Shaping a minibinder against the oxidoreductase swnN

A loop histidine, offering both a ring to pack against and atoms for hydrogen bonding, marked this site on the oxidoreductase swnN from Metarhizium robertsii. All structures and outcomes described here were predicted by computation, and none was tested experimentally.

Target sequence: MVVVAVAGGTGGVGRTVLDAIAKSGQHQAIVLSRTTSVPTAVDEPKRFAVDYNSVEQMKKILQENNVQVVVSALLLVDEAVAQSQINLIRAAAQSGTVTKFIPSEYYIDFHAPIPYVSLQSILSRQRFSLFSTSGADLFTNFQLEAEAELSRHAQLTWTLIRVGIFLDHLTMPHNPKTTYITPFWVFVDIDHEQCVFPGDGSQPLVLTHSQDLAAYIERLVGLPAENWPRESVVASNKLLVKDLESLVNKVTGKKFKVAYDSVECIHKGRITQLPSNTAVFQDPAKGEMFRDVEHQVMLSMLSRAHDLPGKNLAELFPEVETTDIEDFFRSGWTLKQSRAP

Starting binder, 94 residues: SAENRRYRLILAGNKLAEELLGRFVRNRDVTAEELAAAMRRHQREYGLTRDEMGFVIARARDYFEATALALPDFPEEVEQFRRLFREAEREVMG

Predicted starting complex, target first:
Amino acid sequence: MVVVAVAGGTGGVGRTVLDAIAKSGQHQAIVLSRTTSVPTAVDEPKRFAVDYNSVEQMKKILQENNVQVVVSALLLVDEAVAQSQINLIRAAAQSGTVTKFIPSEYYIDFHAPIPYVSLQSILSRQRFSLFSTSGADLFTNFQLEAEAELSRHAQLTWTLIRVGIFLDHLTMPHNPKTTYITPFWVFVDIDHEQCVFPGDGSQPLVLTHSQDLAAYIERLVGLPAENWPRESVVASNKLLVKDLESLVNKVTGKKFKVAYDSVECIHKGRITQLPSNTAVFQDPAKGEMFRDVEHQVMLSMLSRAHDLPGKNLAELFPEVETTDIEDFFRSGWTLKQSRAP
Amino acid sequence: SAENRRYRLILAGNKLAEELLGRFVRNRDVTAEELAAAMRRHQREYGLTRDEMGFVIARARDYFEATALALPDFPEEVEQFRRLFREAEREVMG
């Protein structure tokens, strides 16, 4: 029985991890969040309101609950949240009980040089800052800062988990498997029968369901620290972007409207908009952030960052069943059709 | 540790590229001397040895070149920055 603290456990990856831990029954979880206002069901893990500016307060919570593993699912969208993770790493390192830490990555190879700052987009704009208010400019640096902090603490074992892009997105809002990933359309808009792909579609792509990531995290929690790979990959589905178009045609028997956005358009931020994202981008609180996320995803596809280095966790845990992209997409398509009058 | 140094050098390279590109974009009259001064401040701020600064500059170049490959409409600006970068590197590294 291992005690696991999940930071950012009220949504997204964090909630998915909590569900996997609860389902296995092999470990105990606690939730670290900024608020206590979230209702707690009888069988849900204990929740602790944390001040991410207080290393001492977090250390005390970790010590008093005999936490052995910390899983960070903090969404690193700005400097304040990035610093919150740094402080959490420090609290874990000082706790005397935590031996294993998973920082919030769950994406691509942040060590690869990515064409993040488009000189063309910059030259075309009247105003620009590399430190924009959206935080998108710092996205890859936040992960590297956490890695640097972790590497200062010899008492912690840690792994960087890379998953590519979440498969969950491809059939939204028709979810054949439970997802807590925020609705956002990448590559495929199943309701509007449209696709958008970067460049010529020859880029490597990994698509992994969030439940698969969470299943492997649950297995890692129980694995002795000396057996943790430094770099971990969950790569349930490897393909080329253009193979995704072929899959959509095969499963649906339809001709979706397909756009291949040029490298130039991507750098200018002129990405063909999937219609379902209209409401996402118009949200006054989060729309700008999601526009930046869309831009970053498409820019990253122009690099080697989606060719994921690391130990494939399927080799360590062959017993974990993963979500096949064709089965998943077919189930989502069937679900959509069942809801149409 | 060696691992800590690796992550810090990658981060330092990314941040150097962002700083130098930002200066060029905001002021096309920026000089190689001004970029070299920025490089020297960066080296001091990160506590980098000469060899480590060489790595950081190379990482910053890789970052810029990855971005520049996608800029067919701005060949003069890309070449101008490339020249300024090269000259600044020469001033800093010899």

The binder's first helix lay along the target helix running through Asn141 to Ser151, while its third helix met the target loop carrying that histidine, His111, along with Pro113 and Tyr116. Each mutant was built from and compared with the current lead, initially the starting binder.

The first mutant had valine in place of Arg59 and threonine in place of Ala70, both in the third helix. Arg59 had hydrogen-bonded to the backbone of target His111 and rested on Pro113, and Ala70 had touched target His267. A large predicted loss followed. The binder could not be placed reliably, perhaps because valine cannot supply arginine's hydrogen bond, though either replacement could have been responsible.

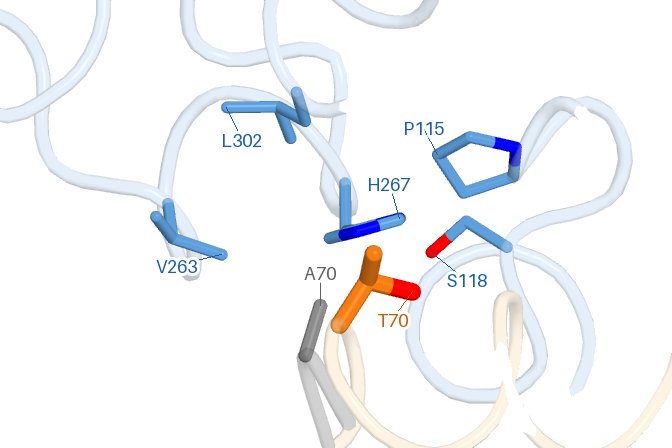
Threonine in place of Ala70, overlaid on the starting pose near target Pro115, His267 and Leu302, with the old side chain gray, the new one orange and target residues blue. Here and below, any dashes link polar atoms that lie close in one sampled model; the text goes by what most predictions agree on, which may be fewer bonds.

Next came tyrosine in place of Glu18 and isoleucine in place of Val25, where the first helix had hydrogen-bonded to target Asn141 and touched target Ile122, respectively. The pair was predicted to diminish binding. No dependable arrangement emerged to show why.

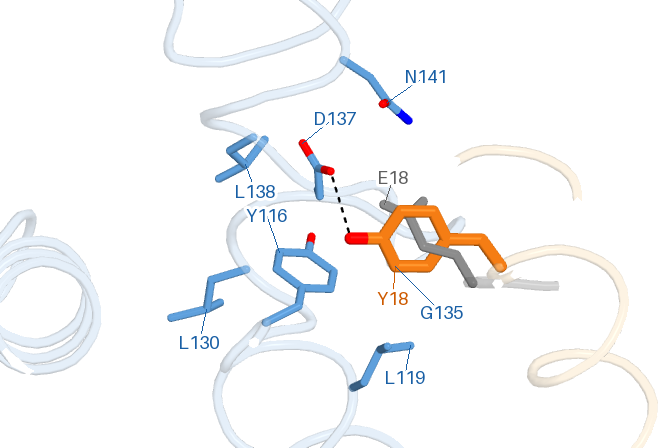
Tyrosine in place of Glu18, near target Tyr116, Leu138 and Asn141.

Valine in place of Tyr63 shrank a third-helix residue that had leaned on target Tyr116. Predicted binding was essentially unchanged, and the current lead stayed. Valine still reached Tyr116, suggesting that the binder's ring was dispensable.

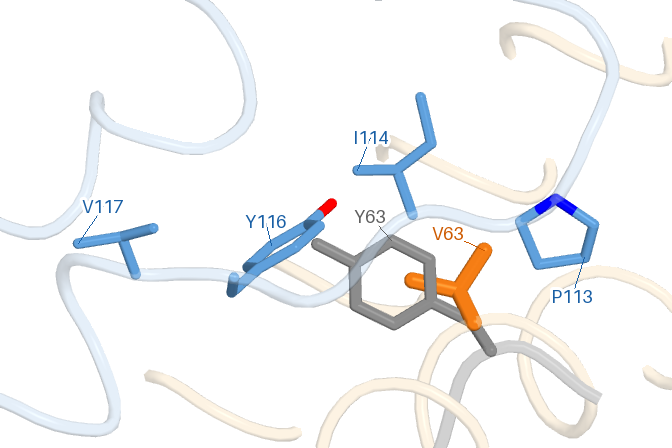
Valine in place of Tyr63, near target Pro113 and Tyr116.

That replacement returned alongside glutamate in place of Asp62, which had grazed target Pro113, and valine in place of Ala70, the neighbor of target His267. The result was a predicted gain, and all three entered the current lead. Glu62 packed against target Pro113, Val70 against target Pro115 and Leu302, and binder Pro72 against target Val263. Slightly larger side chains at 62 and 70 plausibly closed gaps, though neither was tested alone.

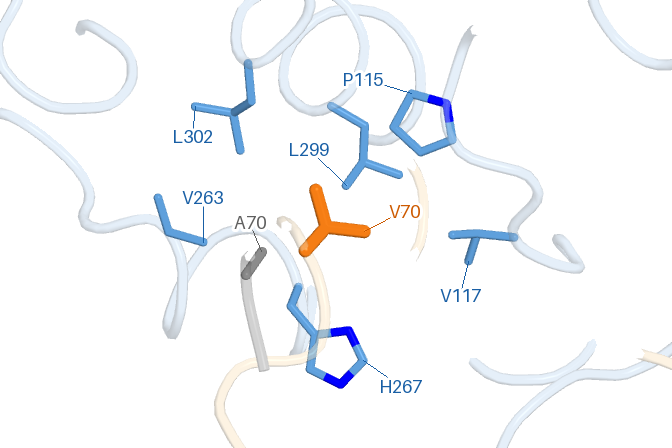
Valine in place of Ala70, near target Pro115, His267 and Leu302.

Another mutant put tryptophan in place of Asn4 and arginine in place of Val25. Asn4 had hydrogen-bonded to target Ser151 and the Ala148 backbone, while Val25 by now had no consistent partner. This brought a predicted loss. Trp4 lay against target Ala148, Ser151 and Arg152, and Arg25 against target Ile122, but that packing may not have repaid the missing hydrogen bonds.

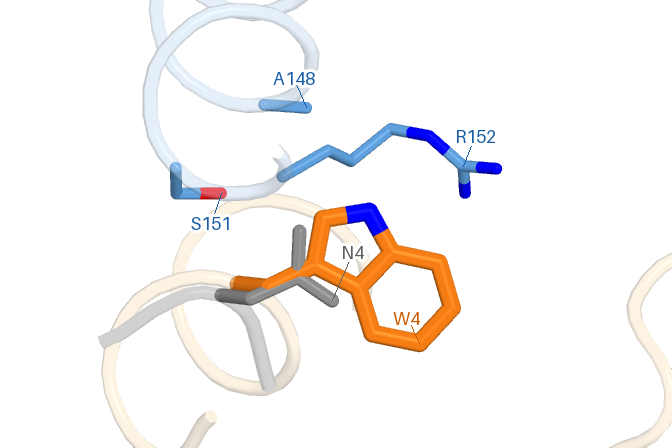
Tryptophan in place of Asn4, near target Ala148, Ser151 and Arg152.

Aspartate in place of Glu3 was paired with tryptophan in place of Ala66. Glu3 had formed a salt bridge with target Arg230, and Ala66 had touched target Pro113 and Pro115. Together they were predicted to boost binding, and the mutant became the current lead. Asp3 let go of Arg230, which binder Asn4 and Tyr7 now engaged. Trp66 kept both prolines and extended to target Leu302 and Ser303. Aromatic rings pack well on proline, a possible reason, although the two replacements were never separated.

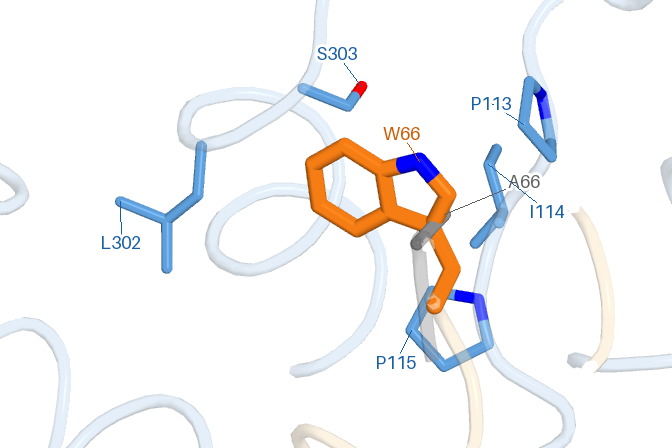
Tryptophan in place of Ala66, near target Pro113, Pro115, Leu302 and Ser303.

Tyrosine went in place of both Leu21, which had touched target Leu119, and Val70, which had nestled among target Pro115, His267 and Leu299. The predicted loss was large. With no trustworthy placement of the binder, crowding by either ring remained only a guess.

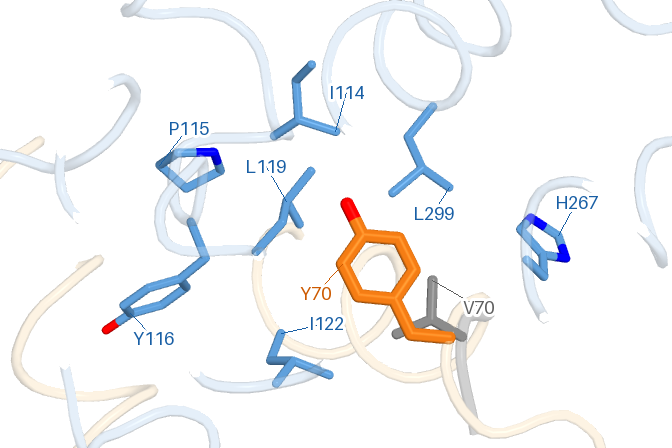
Tyrosine in place of Val70, near target Pro115, His267 and Leu299.

Histidine was tried in place of Glu18, which in the current lead rested on target Tyr116. This alone was predicted to diminish binding sharply. His18 still met Tyr116, but binder Tyr7 lost target Arg230 and binder Arg8 lost target Ser151 and Arg152, suggesting a disturbance along the first helix.

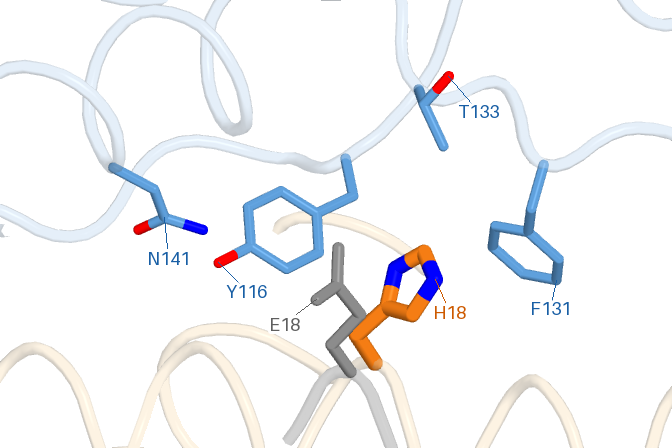
Histidine in place of Glu18, near target Tyr116, Phe131 and Asn141.

Serine in place of Glu18 altered the same Tyr116 contact, and came with asparagine in place of Arg28, a loop residue that had brushed target Leu123. A predicted loss resulted. Ser18 touched target Leu138 instead, Asn28 found no lasting partner, and binder Tyr7 left target Trp158 and Arg230. Serine may have been a poor substitute for the longer, charged glutamate.

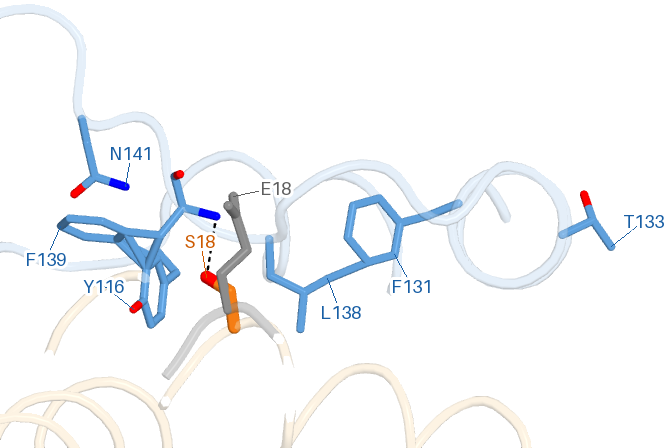
Serine in place of Glu18, near target Tyr116, Leu138 and Asn141.

Glutamine in place of Glu18 kept the size of the side chain beside target Tyr116 while removing its charge. Binding was predicted to diminish. Gln18 only skimmed target Asn141, and binder Asn4 and Arg8 lost hydrogen bonds. The negative charge therefore seemed to matter, although no salt bridge explained why.

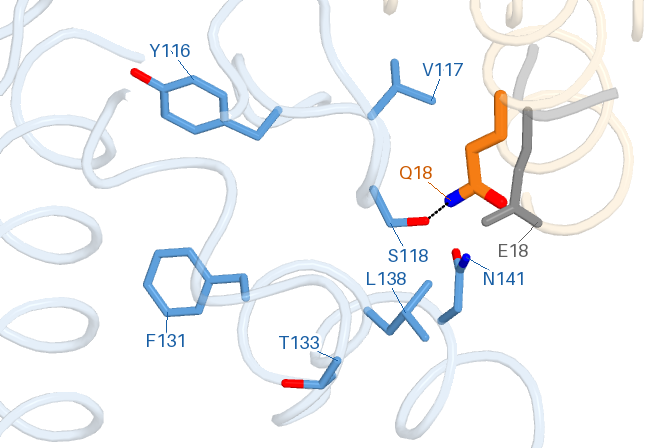
Glutamine in place of Glu18, near target Tyr116 and Asn141.

The next mutant combined tryptophan in place of Tyr7, aspartate in place of Val25 and lysine in place of Arg26. Tyr7 had sat among target His111, Glu147, Trp158 and Arg230, hydrogen-bonding to Glu231. Val25 had touched target Leu119, and Arg26 had no regular contact. The outcome was a large predicted loss. Trp7 kept those neighbors without the hydrogen bond, Lys26 stayed free, and binder Asp25 and Leu21 met target Phe131 instead of Leu119. Losing the hydroxyl or bringing charge to a nonpolar patch could each have contributed.

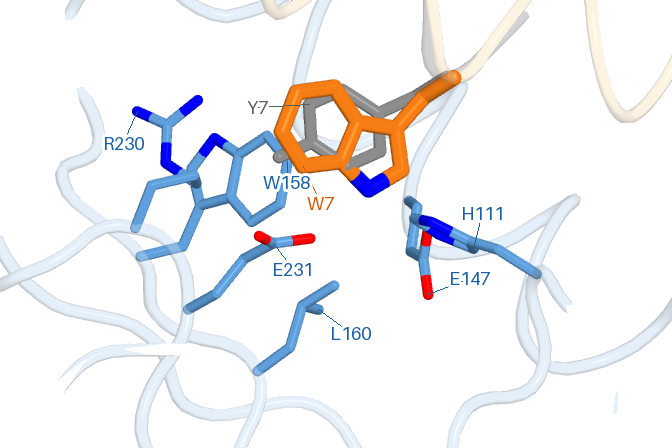
Tryptophan in place of Tyr7, near target His111, Trp158, Arg230 and Glu231.

Phenylalanine in place of Arg28 changed the loop residue at the edge of target Leu123. It was predicted to diminish binding greatly. Phe28 made no stable contact, while distant binder Asn4 and Tyr7 lost their hydrogen bonds to target Arg230 and Glu231. Local contacts did not explain the effect.

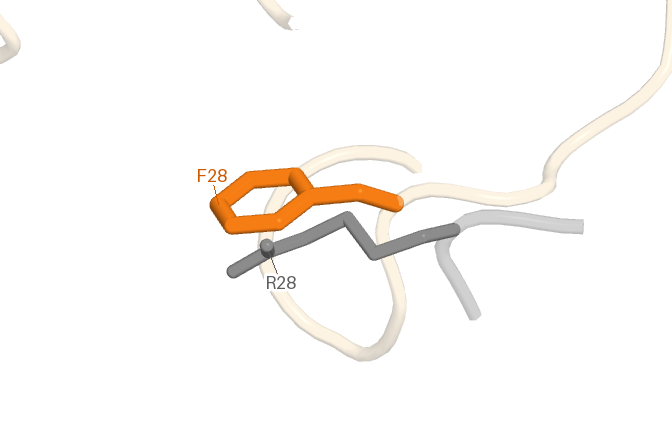
Phenylalanine in place of Arg28, with the earlier binder overlaid on the new pose and no target residue near enough to draw.

Histidine in place of Leu69 changed a third-helix contact with target His267. This gave a large predicted loss. His69 did not hold that contact, and binder Glu18 and Leu21 lost their packing too. Leucine's nonpolar surface probably suited the target's ring better than polar histidine did.

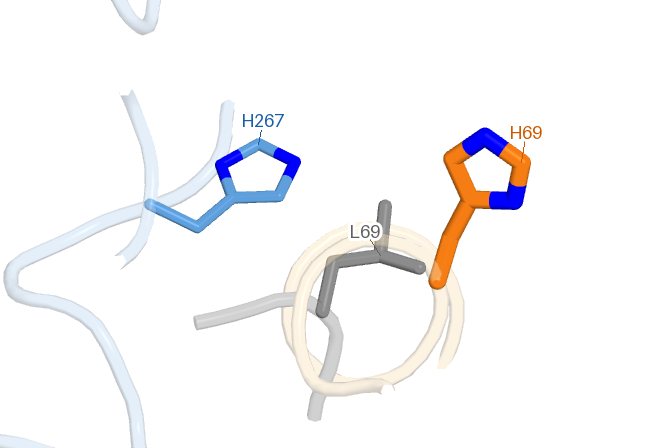
Histidine in place of Leu69, near target His267.

Glutamate in place of Arg8 came with isoleucine in place of both Leu11 and Phe74. Arg8 had hydrogen-bonded to target Ser151 and touched Ala148 and the like-charged Arg152. Leu11 had rested on target Leu144 and Glu145, and Phe74 on target Leu123 and Ser124. Binding was predicted to diminish steeply. Glu8 gained a salt bridge to target Arg152 and Ile11 kept its partners, but Ile74 disengaged and the binder shifted. Losing the aromatic contact may have outweighed the charge pairing, though no replacement was isolated.

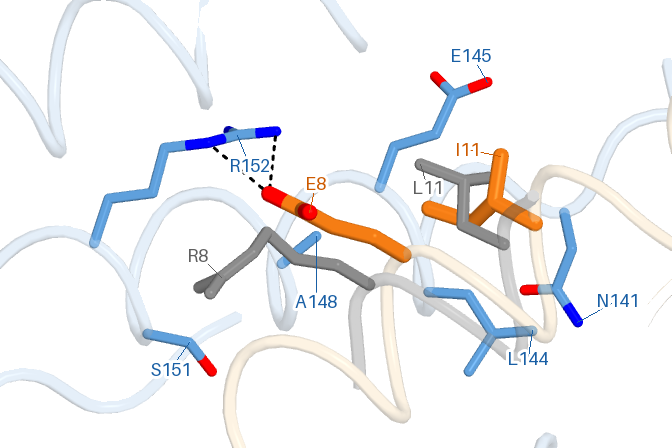
Isoleucine in place of Leu11 and glutamate in place of Arg8, near target Leu144, Glu145 and Arg152.

Tyrosine in place of Leu11 put a ring at the contact with target Leu144 and Glu145. A large predicted gain made this the current lead. Tyr11 kept both partners and added target Ala148, while binder Asn14 reached target Leu144 and binder Leu71 reached target Leu119. Broader coverage of the target helix apparently outweighed a lost salt bridge between binder Lys15 and target Glu145.

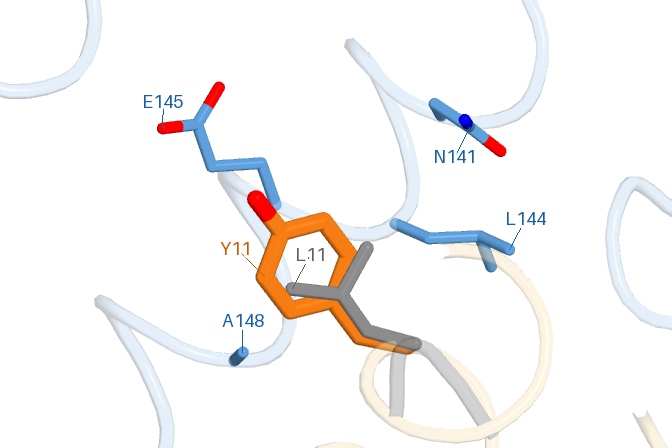
Tyrosine in place of Leu11, near target Leu144, Glu145 and Ala148.

That mutant was the best overall, carrying Asp3, Tyr11, Glu62, Val63, Trp66 and Val70 for a large predicted gain over the start.

Its sequence: SADNRRYRLIYAGNKLAEELLGRFVRNRDVTAEELAAAMRRHQREYGLTRDEMGFVIARAREVFEWTALVLPDFPEEVEQFRRLFREAEREVMG

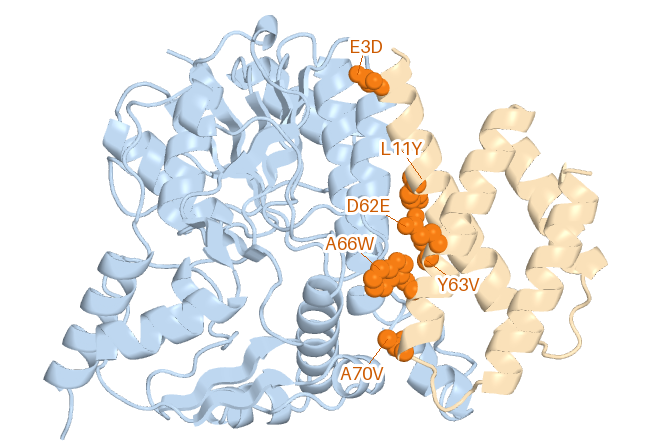
The final complex, with the target pale blue, the binder pale orange and side chains that differ from the start as orange spheres.

On the binder's first helix, the predictions favored tyrosine at 11 across target Leu144 to Ala148, and glutamate at 18 beside target Tyr116. Less directly, they supported tyrosine at 7 near target His111 and Glu231, and hydrogen-bonding side chains at 4 and 8. On the third helix they favored leucine at 69 against target His267 and, within combined replacements, glutamate at 62, tryptophan at 66 over the target's prolines and compact valine at 70. Position 63 tolerated a smaller residue.

The predictions argued against replacing binder Glu18, or putting histidine at 69 or phenylalanine at 28. Mutants with several replacements also cautioned against charge at 25, bulky rings at 4, 21 and 70, and giving up binder Arg59 or Phe74.